# Nanobody replacements against a putative Fis-like DNA-binding protein

The target is a putative Fis-like DNA-binding protein from Marinicella.

Target sequence: MSANQPNQKAFTRDSVRRYLESLNGHKANQLYDLVIEETERGMILEVLKWCKGNRSNAADILGITRTTLRNKMNKLKIS

Starting nanobody, numbered sequentially along the chain: QVQLQESGGGLVQAGGSLRLTCALSERTGGLYQLGWFRQPPGKEREFVASLGVLFLTPHYTDSVKGRFTISRDNAENTLYLQMNSLKTEDTAVYYCAASKGPAISRPEDYDYWGQGTQVTVSS

In silico complex, binder last:
Amino acid sequence: MSANQPNQKAFTRDSVRRYLESLNGHKANQLYDLVIEETERGMILEVLKWCKGNRSNAADILGITRTTLRNKMNKLKIS
Amino acid sequence: QVQLQESGGGLVQAGGSLRLTCALSERTGGLYQLGWFRQPPGKEREFVASLGVLFLTPHYTDSVKGRFTISRDNAENTLYLQMNSLKTEDTAVYYCAASKGPAISRPEDYDYWGQGTQVTVSS
Repeated sequence: MSANQPNQKAFTRDSVRRYLESLNGHKANQLYDLVIEETERGMILEVLKWCKGNRSNAADILGITRTTLRNKMNKLKIS
Repeated sequence: QVQLQESGGGLVQAGGSLRLTCALSERTGGLYQLGWFRQPPGKEREFVASLGVLFLTPHYTDSVKGRFTISRDNAENTLYLQMNSLKTEDTAVYYCAASKGPAISRPEDYDYWGQGTQVTVSS
């Protein structure tokens, strides 16, 4: 036997499986957004913390435009 | 479409524990975040805890960290708030809430609300 090292792929698959099992026959209609937006929220929050809130620096680190970062922050309810 | 019903409130002595339960209707496939809020006497509704429906990521207001635990039953549409080491300042009406879009701590981001359950912590 060996210890299974947690990784992002395995965690996501397990979370999606549990989510699908919890639907009790109802259709899912937000799963893609749930996966992507929670990941984006964590990533953006950590980079903003690193940059002490400097959005220009955060956008540079993230590899996206300042406008794209602003739009994502608004959608994700990050102030 | 989504109906929320809280239960488990009551009178408890300081230092005690309560477990709040929020039953959600079976129509939950469009939900994003689940939350607990509270309204202390004479104050505005304030955030307590929330839980993402996919990754089950919890968020807590600072005053309850280490004492309260938000959780969800894997097989049921039931949200819980385990409240330990209760203090008189925890006295409030507690509300369960759910959102259709991104939300964490702001009440205005939540779309569905229960009717509330009273928690009273006596000294």

All structures and effects on binding described here are computed, not measured.

## 1. Position 29

The first mutant changes G to Y at position 29 in CDR1, where the glycine backbone hydrogen-bonds to target Y19. The variant shows poorer predicted binding, and the starting design remains the running best. No reliable pose emerges, so the contacts cannot explain the loss.

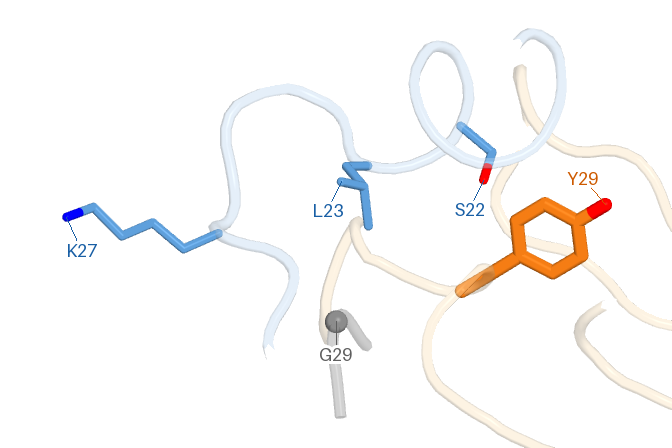
G to Y at position 29, overlaid on the earlier pose near target S22, L23 and K27, with the old side chain gray, the new one orange and target residues blue. Dashes in these pictures mark polar contacts in a single prediction; some don't hold up in repeat predictions, and the text doesn't count them.

## 2. Positions 29 and 32

This mutant pairs G to Y at position 29 with Y to K at position 32, also in CDR1. Binder G29 hydrogen-bonds to target Y19, while Y32 packs against target L34 and E37 and hydrogen-bonds to E37. Predicted binding goes up, and both replacements enter the running best.

Binder Y29 rests against target L23 and H26, and K32 keeps the L34 contact while forming a salt bridge with E37. The backbones of binder L54 and F55 gain hydrogen bonds to target E38, although binder R27 leaves target H26. Since Y29 alone was unfavorable, the lysine makes the difference in this pair, probably by complementing the acidic E37.

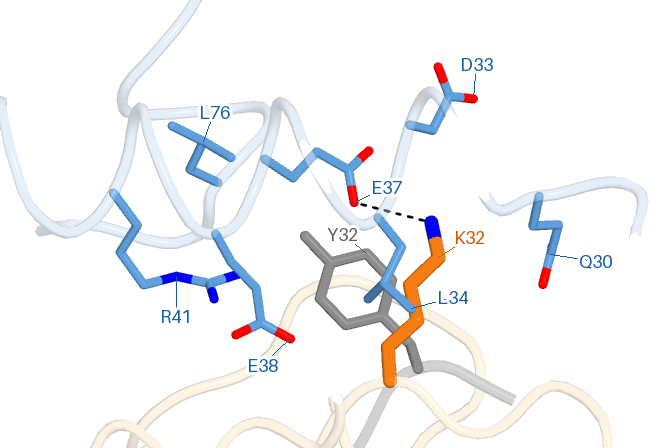
Y to K at position 32, with target L34, E37 and their neighbors.

## 3. Position 54

The replacement is L to Y at position 54 in CDR2. The leucine sits against target S15, Y19, L34 and V35, with its backbone bonded to E38. Our model suggests that the change severely hinders recognition of the target, and it is discarded. The mutant has no dependable pose, but a larger, hydroxyl-bearing ring may fit this mostly hydrophobic helical surface poorly.

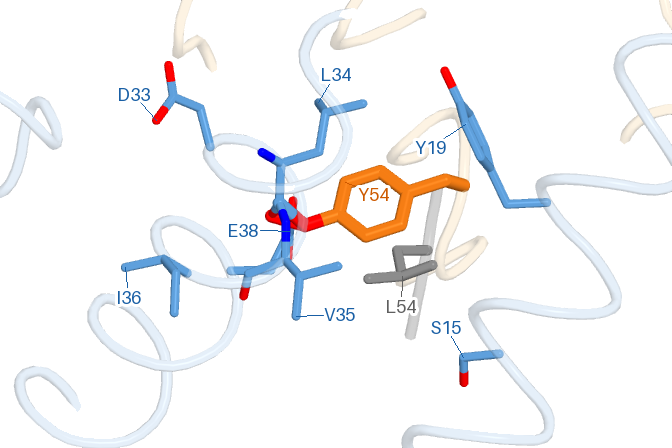
L to Y at position 54, with target residues including S15, Y19, L34 and V35.

## 4. Position 109

This mutant carries D to E at position 109 in CDR3, where the aspartate forms a salt bridge with target K77. In simulations of the complex, it is predicted to bind less favorably than the running best, which is retained. E109 only grazes K77, and the CDR2 backbone bonds to target E38 disappear. The charge is the same, so the extra methylene probably misplaces the carboxylate.

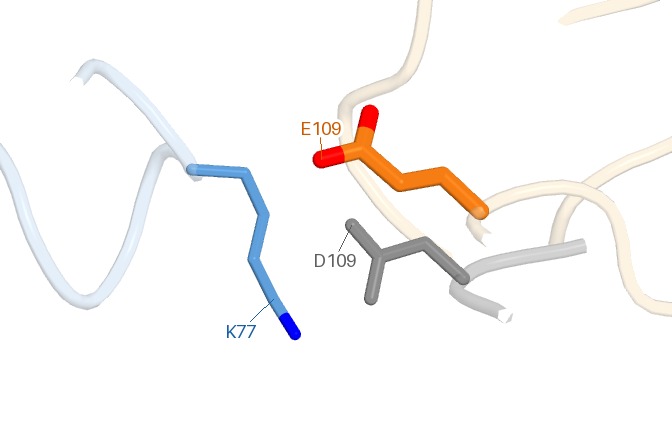
D to E at position 109, beside target K77.

## 5. Position 103

The replacement is A to G at position 103 in CDR3, where the alanine lightly brushes target R41 and K77. It seems to be of little consequence for predicted binding and is not adopted. G103 stays marginally in touch with K77. Binder P102 gains a backbone hydrogen bond to target R41, while the CDR2 bonds to target E38 and the packing of binder D109 against K77 are lost. The methyl group probably contributes little.

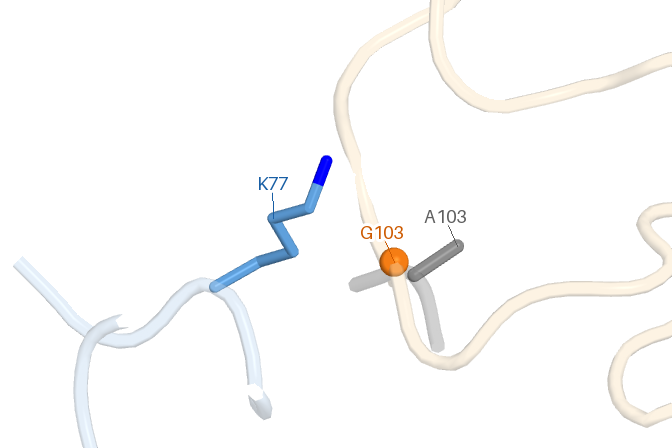
A to G at position 103, near target K77.

## 6. Position 104

This mutant changes I to Y at position 104 in CDR3, where the isoleucine packs against target R41. The variant shows essentially unchanged predicted binding, so the isoleucine stays. Y104 also lies against R41. Binder T57 gains a hydrogen bond to target E38 as binder L54 and F55 lose theirs, and the ring brings no evident net benefit.

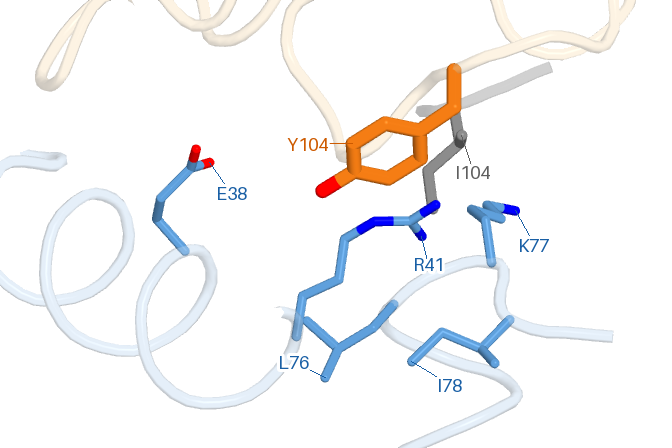
I to Y at position 104, with target R41, L76 and nearby residues.

## 7. Position 29

The replacement is Y to F at position 29, removing the hydroxyl from a ring that contacts target L23 and H26. Predicted binding stays about level, and the tyrosine is kept. F29 holds on to H26 but not L23, and the CDR2 bonds to target E38 again drop out. The hydroxyl appears dispensable in this background.

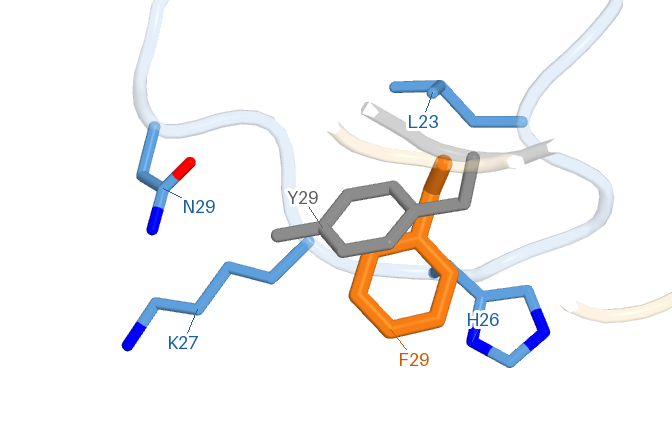
Y to F at position 29, with target L23, H26, K27 and N29.

## 8. Position 30

This mutant carries G to T at position 30 in CDR1, where the glycine makes only glancing contact with target Q30. Our model suggests that it enhances recognition of the target, and it becomes the running best. T30 is similarly peripheral, but the backbone of binder Y29 now hydrogen-bonds to target Q30. A β-branched residue allows fewer backbone conformations than glycine, so the gain may come from steadying the loop.

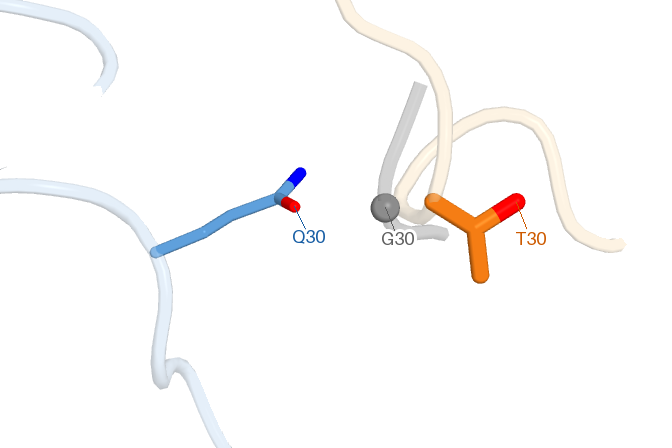
G to T at position 30, beside target Q30.

## 9. Position 106

The replacement is R to D at position 106 in CDR3, where the arginine lies close to the likewise positive target K77. In simulations, the mutant is predicted to bind far less favorably than the running best and is set aside. D106 finds no lasting contact with the target, so the charge reversal yields no salt bridge. The contacts do not account for so large a loss, though the arginine may support its own loop, where binder D109 lies nearby.

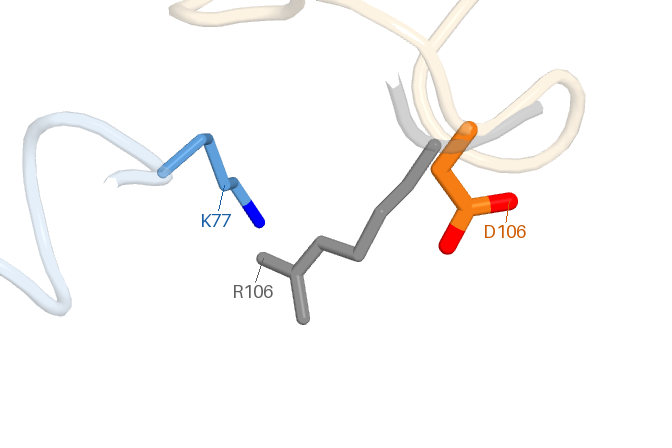
R to D at position 106, near target K77.

## 10. Position 55

This mutant changes F to L at position 55 in CDR2. The phenylalanine covers target F11, T12, S15, V35 and E38, and its backbone bonds to E38. The replacement seems unfavorable to modelled binding and is not kept. L55 retains F11 and E38 but no longer reaches T12, S15 or V35. New contacts elsewhere, including binder L54 against target L31, apparently do not make up for the smaller side chain's poorer coverage.

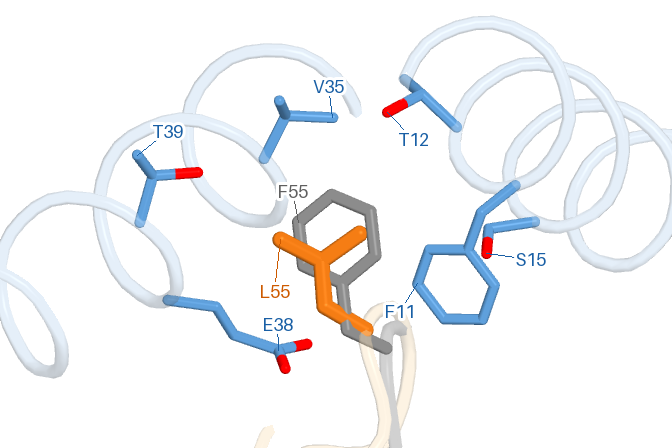
F to L at position 55, with target F11, T12, S15, V35, E38 and T39.

## 11. Position 56

The replacement is L to D at position 56 in CDR2, where the leucine just skims target R18 and E38. The variant shows poorer predicted binding, leaving the running best as it is. D56 makes no persistent target contact, even with R18, and binder F55 loses its packing against target V35. A carboxylate near the acidic E38 may unsettle this hydrophobic loop.

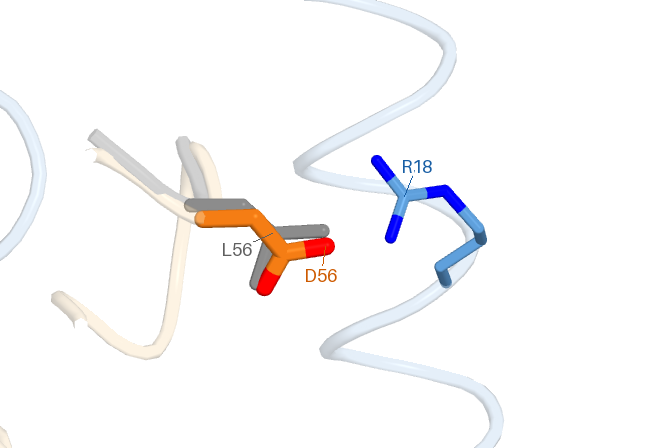
L to D at position 56, near target R18.

## 12. Positions 27 and 102

This mutant combines R to E at position 27 in CDR1 with P to A at position 102 in CDR3. The arginine has no stable target contact, and the proline packs against target L76. Predicted binding falls sharply, and neither replacement is carried forward. E27 remains off the target, A102 still meets L76, and binder T30 gains a backbone bond to target Q30. These contacts do not explain the fall, which cannot be assigned to either replacement alone.

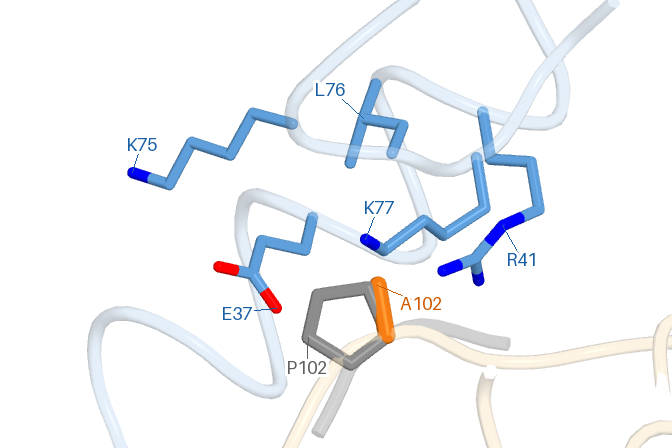
P to A at position 102, with target E37, R41, K75, L76 and K77.

## 13. Position 104

The replacement is I to L at position 104, where the isoleucine lies against target R41. Our model suggests that it enhances recognition of the target, and it joins the running best. L104 also packs against R41, while binder Y29 loses its backbone bond to target Q30. The contacts offer no clear reason for the gain, although leucine's different branching may fit better along the arginine's aliphatic stem.

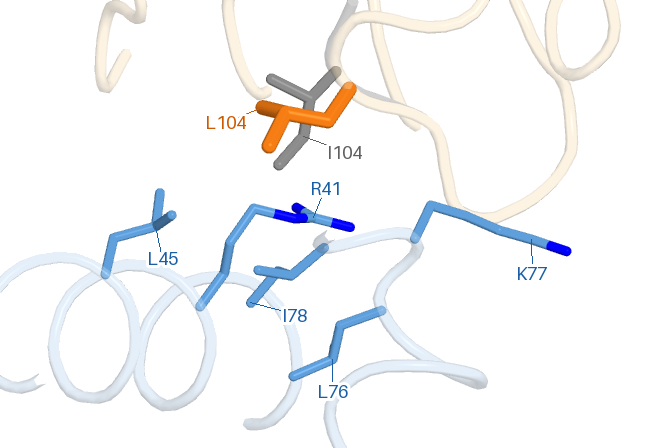
I to L at position 104, with target R41, L45, L76, K77 and I78.

## 14. Position 102

This mutant carries P to R at position 102, where the proline now only brushes target E37, R41 and K75 to K77. In simulations, its computed binding is less favorable than that of the running best, and the proline stays. R102 packs against target E37, K75 and K77 and forms a salt bridge with E37, and binder H59 and L104 also gain contacts. However, the new positive charge sits close to target K75. That repulsion, or the loss of proline's rigidity, may outweigh the additions.

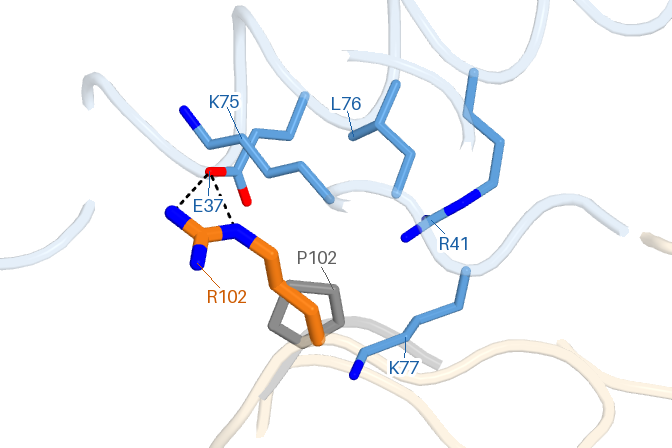
P to R at position 102, with target E37, R41, K75, L76 and K77.

## 15. Position 104

The replacement is L to Y at position 104, where the leucine rests on target R41. It seems strongly unfavorable to predicted binding and is rejected. Y104 still contacts R41, but binder V53, L54 and F55 lose their backbone bonds to target E38. Similar losses accompanied neutral mutants, so they are an incomplete explanation. Tyrosine earlier matched isoleucine, which suggests a particular preference for leucine's shape here.

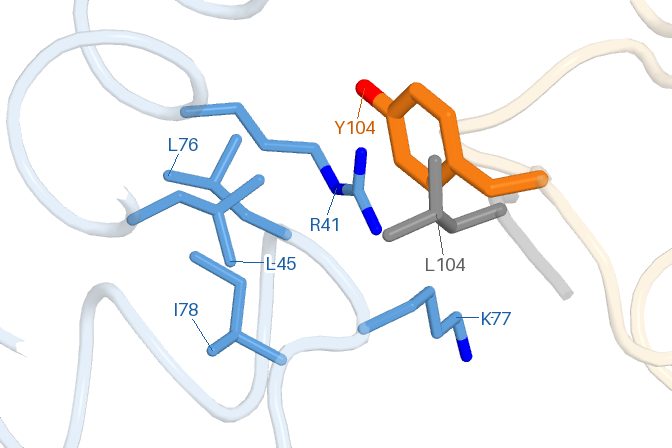
L to Y at position 104, with target R41, L45, L76, K77 and I78.

## 16. Positions 55 and 109

This mutant joins F to W at position 55 with D to E at position 109. Binder F55 covers the patch around target F11 and V35, and D109 pairs with target K77. The variant shows much poorer predicted binding, and both replacements are dropped.

W55 keeps the phenylalanine's contacts and adds a hydrogen bond to target T39. E109 touches K77 without a salt bridge, and binder L104 leaves target R41. The glutamate was already unfavorable alone and probably contributes, while the tryptophan's own effect is unresolved.

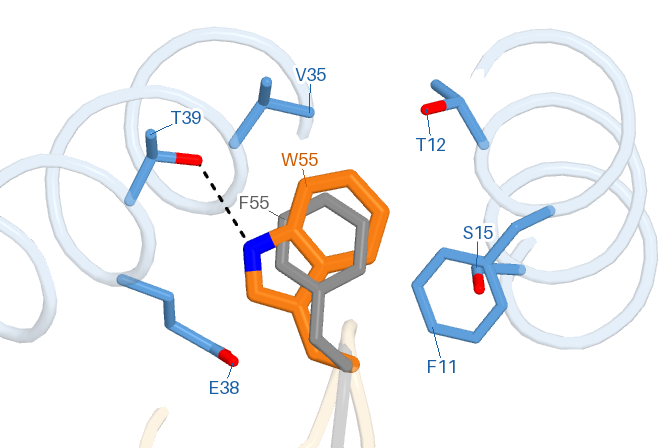
F to W at position 55, with target F11, T12, S15, V35, E38 and T39.

## 17. Position 103

The replacement is A to R at position 103, where the alanine has slight contact with target R41 and K77. Predicted binding drops steeply, and the alanine is retained. R103 forms a salt bridge with target E38 and a backbone bond to R41, but it also brings its charge close to R41. Binder V53, L54 and F55 lose their bonds to E38. Since glycine was tolerated despite losing such bonds, arginine's bulk and charge are the likelier problem.

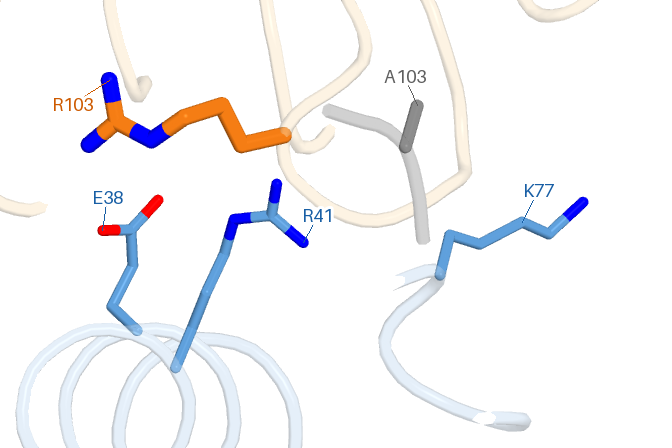
A to R at position 103, with target E38, R41 and K77.

The best design overall is mutant 13, which carries G to Y at position 29, G to T at position 30, Y to K at position 32 and I to L at position 104. It is predicted to bind far better than the starting design, with a confidently modelled interface.

Final sequence: QVQLQESGGGLVQAGGSLRLTCALSERTYTLKQLGWFRQPPGKEREFVASLGVLFLTPHYTDSVKGRFTISRDNAENTLYLQMNSLKTEDTAVYYCAASKGPALSRPEDYDYWGQGTQVTVSS

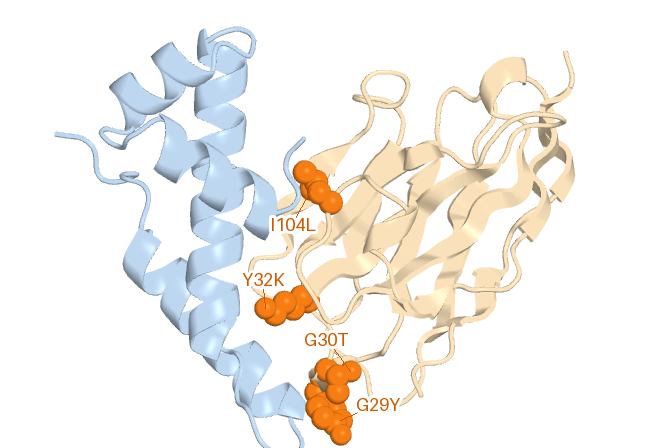
The final complex, with the target pale blue, the binder pale orange and the side chains that differ from the start shown as orange spheres.

The predictions favor a hydrophobic CDR2 against the target's helices. Binder V53 meets target L34, L54 covers S15, Y19, L34 and V35, and F55 extends to F11 and T12, with their backbones bonded to target E38. In CDR1, they favor lysine at position 32 opposite target E37, accompanied by an aromatic ring at 29 against target H26 and threonine at 30. In CDR3, they favor leucine at 104 against target R41 and the short aspartate at 109 for target K77, with proline at 102, a small residue at 103 and arginine at 106 retained.

The predictions disfavor tyrosine at binder position 54 or in place of L104, leucine at 55, aspartate at 56 or 106, and glutamate at 109. They also disfavor arginine at 102 or 103, where a new salt bridge comes with a positive charge beside target K75 or R41.